A binder for this site on the NADPH-dependent FMN reductase of Bifidobacterium faced a surface of mixed chemistry. Exposed methionine, proline and tryptophan side chains lay among polar and charged groups, spread across helices, loops and the edge of a strand. Covering nonpolar groups is generally favorable, but any polar group stripped of water in the process needs a new partner.

The target sequence was: MQSNNVLIITSSPTVGGNGDVIASIAANELTARGANASMLNLRNLDIQPIATGQDSVAHSDEPDDDFPQLLAAIHQADAIIVISPIYYNNLEARLITAIDRLYYPIALRNGYERGPKKRLGVILTCEGSSSDWLKLLVDRTLTKSLRASVADIKTEVFGHCPPLQGKPINADYWHRTISLADWCIQS

The starting design was a 91-residue minibinder: GKGKKLTLKELVAQFMAILIADIESLQIDPEDLGKGPKKPSFDFSKAIKKLEKLIKKAKENLKDASDEEKEDYKVIIEQFESAVKSFKKRQ

Binding was never measured, and every structure and effect described here came from a model that predicts structures. The binder met the target through helix 1, the loop after it, and helix 3. Each variant was made from the best design so far, called the parent, and compared with it. All substitutions were in the binder.

## Variant 1: L26→V and I28→L

Binder residues L26 and I28 both formed backbone hydrogen bonds with target M39, and they rested against target M39 and S38, respectively. With L26→V and I28→L together, predicted affinity rose, and the variant became the parent.

Both backbone bonds survived, while V26 now lay against target A37 and L28 reached target L40 as well as S38. The side chains may have fitted the strand better, although neither substitution was tested alone.

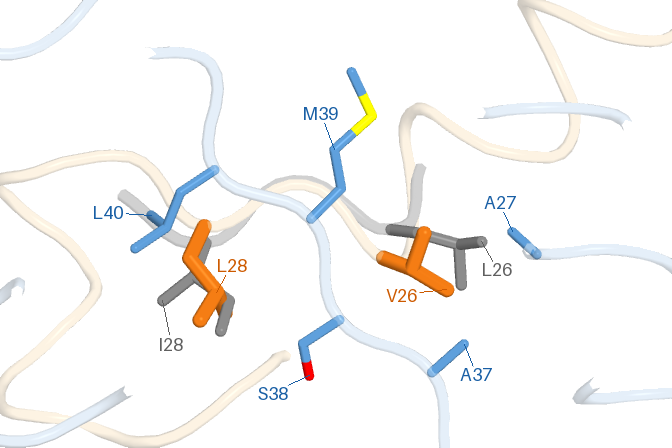
L26→V and I28→L near target A27, A37, S38, M39 and L40, with old side chains in gray, new ones in orange and target residues in blue. Here and below, any dashes link polar atoms that lie close in one sampled model; some don't hold up in repeat predictions, and the text doesn't count them.

## Variant 2: D22→S

In helix 1, D22 only grazed target N28. Replacing it with serine greatly improved predicted binding, and the change was carried forward.

S22 formed a hydrogen bond with target N28. A small, neutral hydroxyl probably suited this spot better than a carboxylate, which is costly to remove from water.

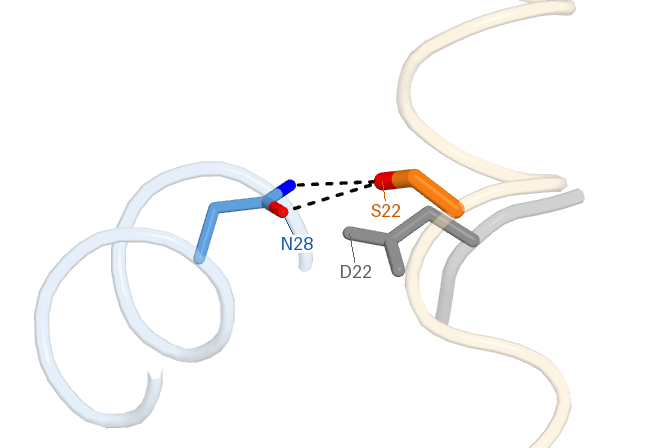
D22→S beside target N28.

## Variant 3: L19→M

The branched side chain of L19, which lay against target W174, was exchanged for a flexible methionine. Predicted binding was essentially unchanged, so the parent stayed.

M19 contacted target S24 and I25 instead, apparently trading one packing arrangement for another of similar value.

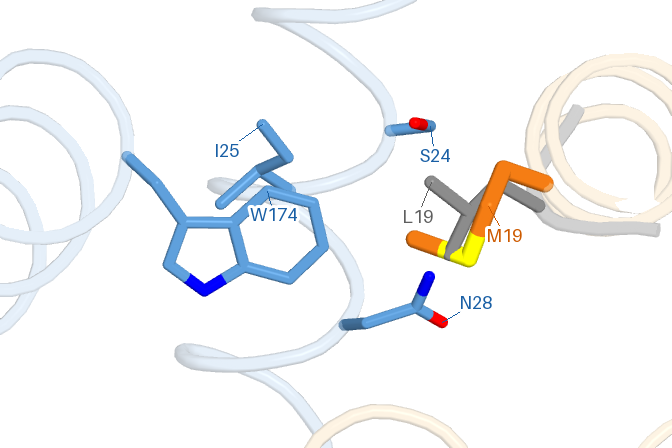
L19→M among target S24, I25, N28 and W174.

## Variant 4: S25→A

S25→A removed a hydroxyl from a helix 1 residue that had no persistent contact with the target. Predicted affinity held about level, and serine was retained.

Alanine found no steady partner either, consistent with a position that contributed little to the interface.

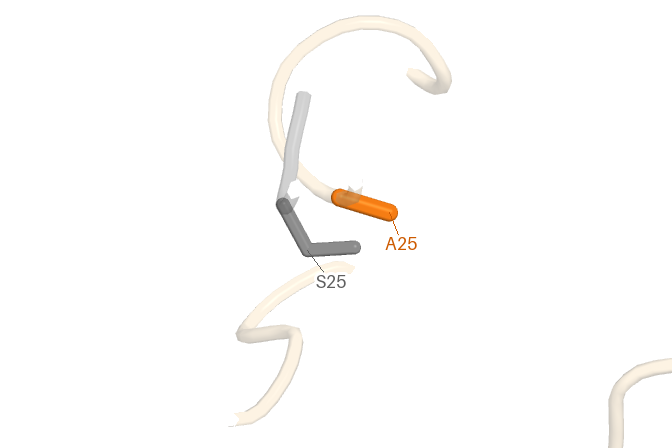
S25→A, with no target residue near enough to be drawn.

## Variant 5: V12→S and L19→Q

V12→S and L19→Q made two helix 1 positions polar. V12 had covered target loop residues G166, K167 and P168, and L19 had touched target W174. Predicted affinity fell sharply, and the pair was discarded.

S12 reached only target P168, while Q19 hydrogen-bonded to target N28. Binder D72 also lost its salt bridge with target K167 and its contact with P168. A loosened hold on the target loop was a plausible cause, but either substitution could have contributed.

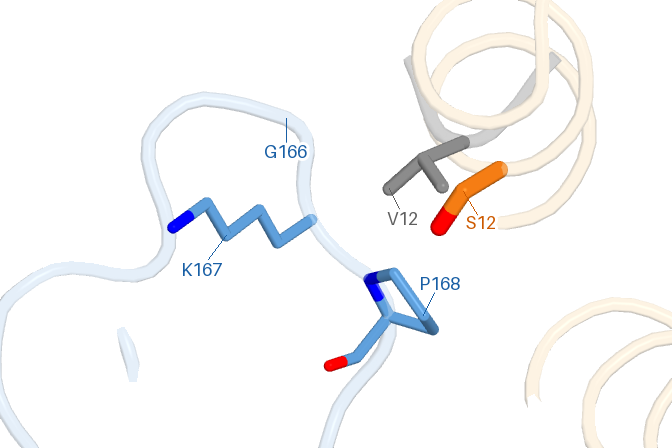
V12→S against target G166, K167 and P168.

## Variant 6: I20→N, I23→Y and Q79→V

This variant combined I20→N, I23→Y and Q79→V. In helix 1, I20 had touched target G16, and I23 target S24 and M39. In helix 3, Q79 had bonded to the backbone of target I169 and leaned on W174. By the model, the variant was far less likely to bind, and it was dropped.

It could not be placed reliably on the target, so its contacts offered no explanation. Lost nonpolar packing, crowding by tyrosine and a missing hydrogen bond were all possible.

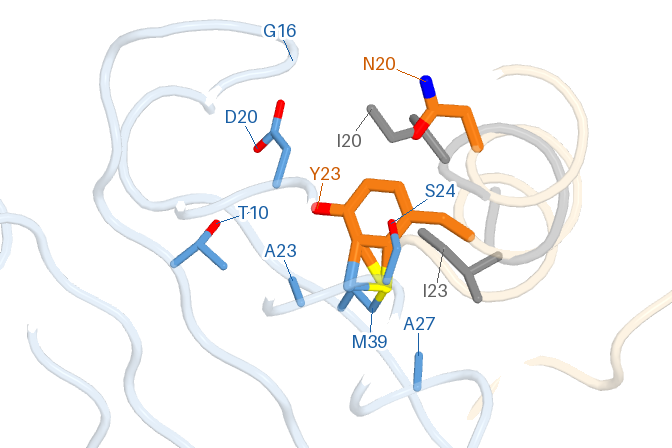
I20→N and I23→Y near target G16, D20, S24, A27 and M39.

## Variant 7: S22→N

S22→N put a larger amide in place of the hydroxyl that bonded to target N28. Predicted affinity was much lower, and the parent kept serine.

N22 still hydrogen-bonded to target N28 and also pressed against it. Among several shifts in helix 3, binder R90 lost its own bond to that asparagine, and binder K89 approached the like charge of target R33. A hydrogen bond at position 22 was evidently not enough, and the small size of serine probably mattered too.

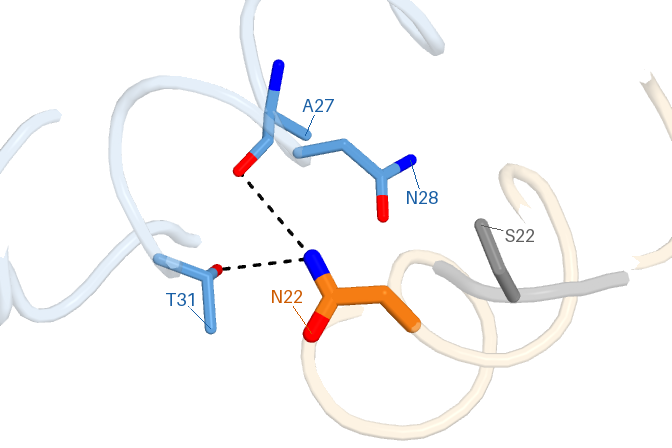
S22→N beside target A27, N28 and T31.

## Variant 8: V12→E and V26→F

V12→E altered the valine on target G166, K167 and P168, while V26→F enlarged the one on target A37. Together they were expected to hurt binding severely, and neither was kept.

E12 touched only target P168, and the salt bridge from binder D72 to target K167 disappeared again. F26 kept its backbone bond and spread onto target A27 and N28, while binder S22 lost its hydrogen bond. The ring may have intruded on that interaction, but its effect could not be separated from the glutamate's.

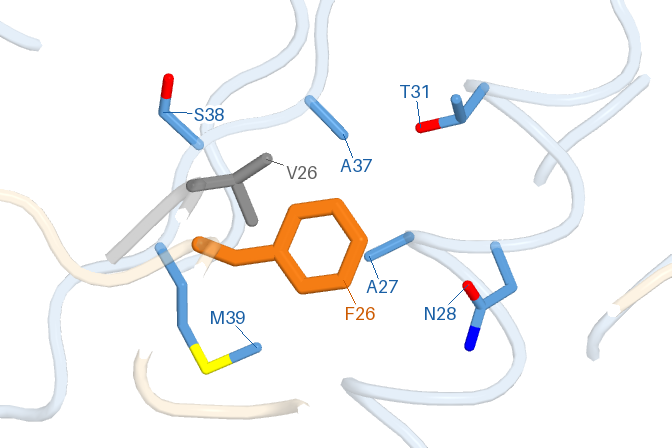
V26→F near target A27, N28, T31, A37, S38 and M39.

## Variant 9: I76→W

I76, in helix 3, sat against target P168. With tryptophan in its place, predicted binding was greatly reduced, so isoleucine remained.

The model gave no dependable arrangement for this complex. Aromatic rings often stack well on proline, but here the indole was probably too large for the space beside the loop.

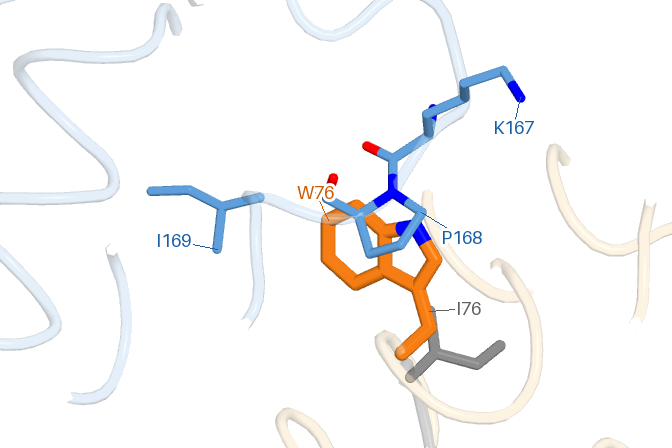
I76→W laid onto the parent's pose, beside target K167, P168 and I169.

## Variant 10: K89→V

Near the end of helix 3, K89 touched target A32. Substituting valine made little difference to predicted affinity, and the parent stood.

V89 made the same contact, which suggested that it required neither the length nor the charge of lysine.

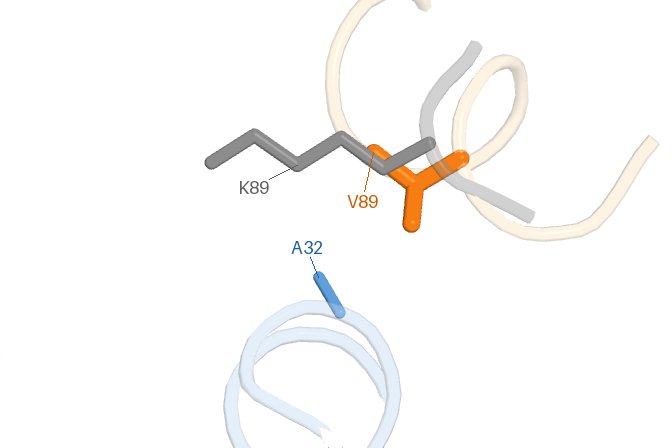
K89→V next to target A32.

## Variant 11: P30→I

P30→I replaced a loop proline that rested on target L45. The variant was about as likely to bind as its parent, by the model, and was not adopted.

I30 kept that contact and added target Q69. The extra packing may have been too peripheral to matter, or offset by the loss of proline's rigidity.

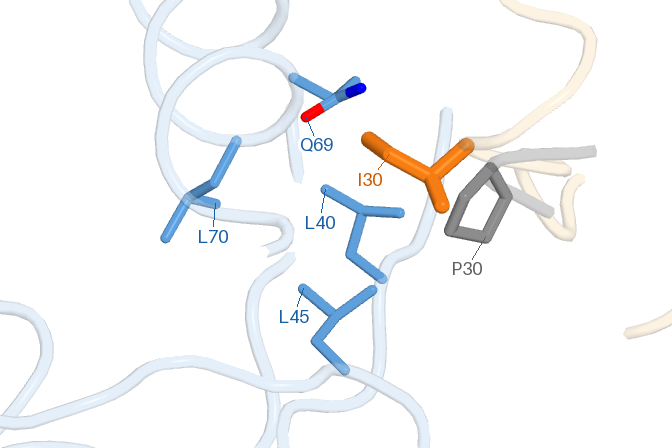
P30→I near target L40, L45, Q69 and L70.

## Variant 12: S22→H and S82→D

Two serines changed through S22→H and S82→D. The first had bonded to target N28, and the second had only brushed target W174 and I178. Predicted affinity fell steeply, and both serines were retained.

H22 lay against target N28 and T31 without the hydrogen bond, while D82 remained at the margin. Binder L19 lost contact with target W174, as did V12 and D72 with target P168. Excess bulk at position 22 would agree with the asparagine result, although the aspartate may also have played a part.

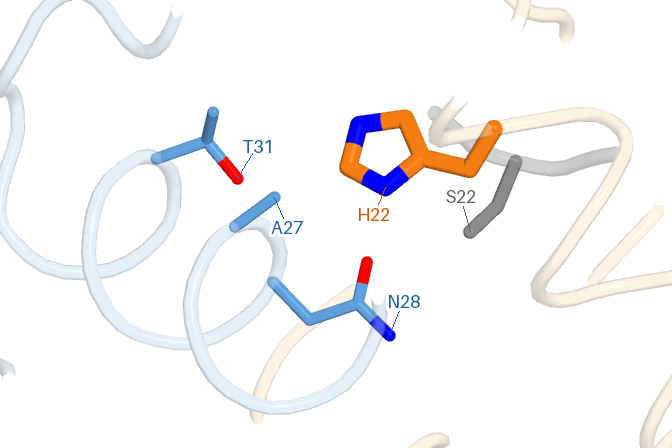
S22→H beside target A27, N28 and T31.

## Variant 13: S86→R

S86, in helix 3, scarcely reached target N28 and A32. When it was lengthened to arginine, predicted affinity was higher, and this variant became the parent.

R86 lay along target N28, E29 and A32 and formed a salt bridge with E29. Arginine likely spanned a gap that serine could not, supplying both packing and a complementary charge.

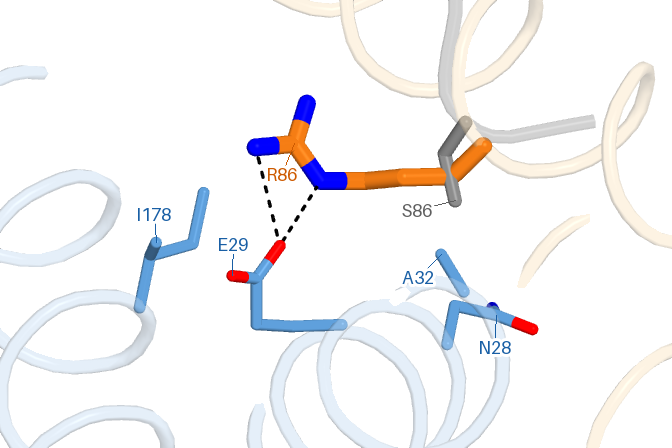
S86→R among target N28, E29, A32 and I178.

## Variant 14: I20→V

I20→V trimmed one carbon from a side chain touching target G16 and V21. Predicted binding stayed much the same, and isoleucine was kept.

V20 met target G16 and D20, so this shallow contact seemed to accept either branched, nonpolar residue.

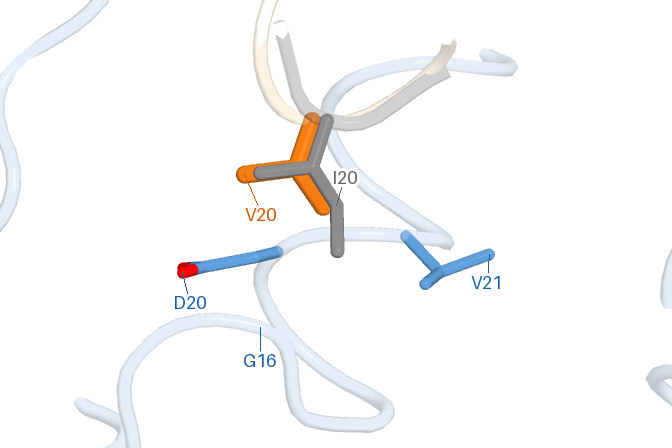
I20→V near target G16, D20 and V21.

## Variant 15: Q79→I

Q79→I removed the amide that bonded to the backbone of target I169 beside W174. Predicted binding was reduced, and the parent kept glutamine.

I79 touched both target residues but could not form the hydrogen bond. Nonpolar contact apparently failed to make up for depriving a backbone group of its partner.

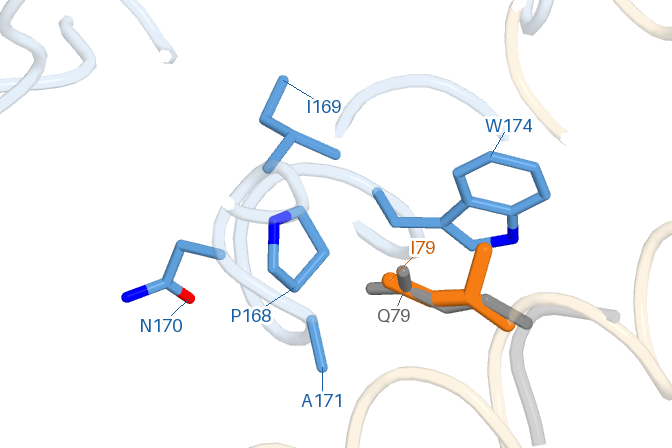
Q79→I near target P168, I169, N170, A171 and W174.

## Variant 16: R86→L

Leucine replaced R86, which had paired with target E29 and covered target N28 and A32. The substitution was expected to hurt binding and was set aside.

L86 still touched target N28 and E29 but lost the salt bridge and the contact with A32. Binder K89 paired with the glutamate instead, which suggested that arginine's value lay in combining reach, packing and charge at one position.

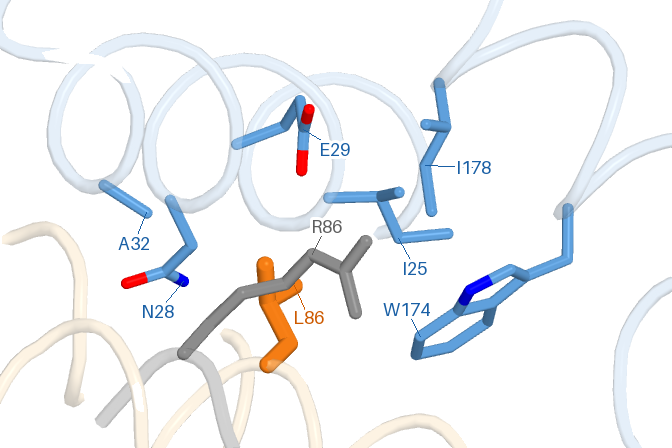
R86→L among target I25, N28, E29, A32, W174 and I178.

## Variant 17: Q27→E, S82→E and R90→I

Q27→E, S82→E and R90→I were made together. In this parent, Q27 skimmed target M39 and N44, S82 hydrogen-bonded to target W174, and R90 to target T31. Predicted affinity rose, and all three were kept.

E27 settled against target M39, E82 touched target W174 without the hydrogen bond, and I90 covered target N28, T31 and A32. Closer packing may have outweighed the lost bonds, but no single substitution could be credited.

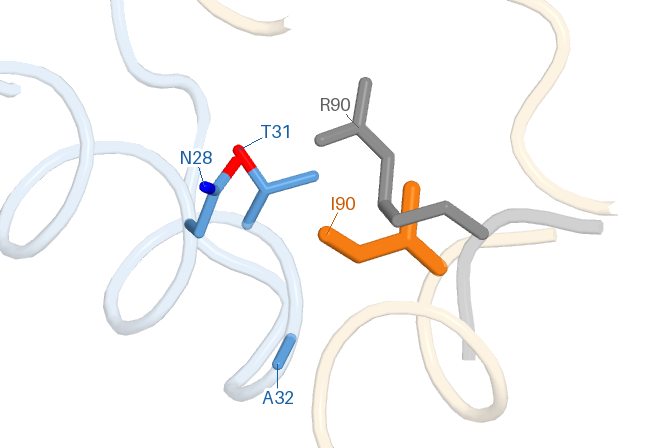
R90→I against target N28, T31 and A32.

## The final design

Variant 17 was the best design overall, with a confidently modelled interface and a predicted affinity far higher than that of the starting design. It carried D22→S, L26→V, Q27→E, I28→L, S82→E, S86→R and R90→I.

Its sequence was: GKGKKLTLKELVAQFMAILIASIESVELDPEDLGKGPKKPSFDFSKAIKKLEKLIKKAKENLKDASDEEKEDYKVIIEQFEEAVKRFKKIQ

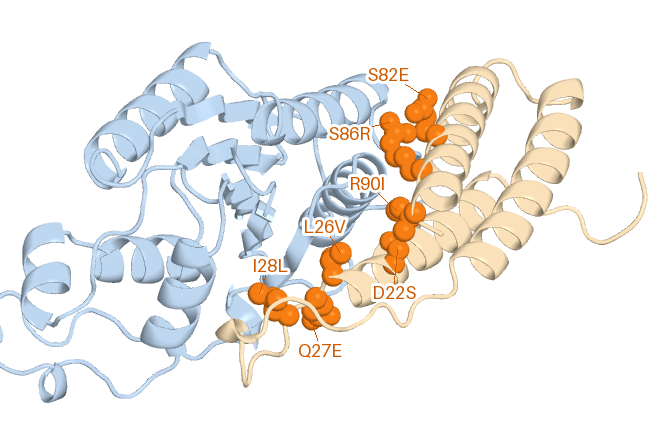
The final complex, with the target in pale blue, the binder in pale orange and side chains that differ from the start as orange spheres.

Along the target helix bearing N28 and E29, the predictions favored a small hydrogen-bonding serine at binder position 22 and a long, positive arginine at 86. At the strand edge, they favored valine at 26 with leucine at 28, both bonded through their backbones to target M39. Glutamates at 27 and 82 and isoleucine at 90 were supported only as a group.

Around the target loop from G166 to I169, the predictions favored compact nonpolar residues at binder positions 12 and 76 and a glutamine at 79 to bond with the backbone, alongside the salt bridge from binder D72 to target K167. Positions 19, 20, 25, 30 and 89 each tolerated a nonpolar replacement without gain.

The model disfavored asparagine or aspartate at 22, tryptophan at 76, and nonpolar replacements for Q79 or R86. Polar residues at 12, 19 and 20 and rings at 22, 23 and 26 also looked best avoided, though these were tested only in combination with other substitutions.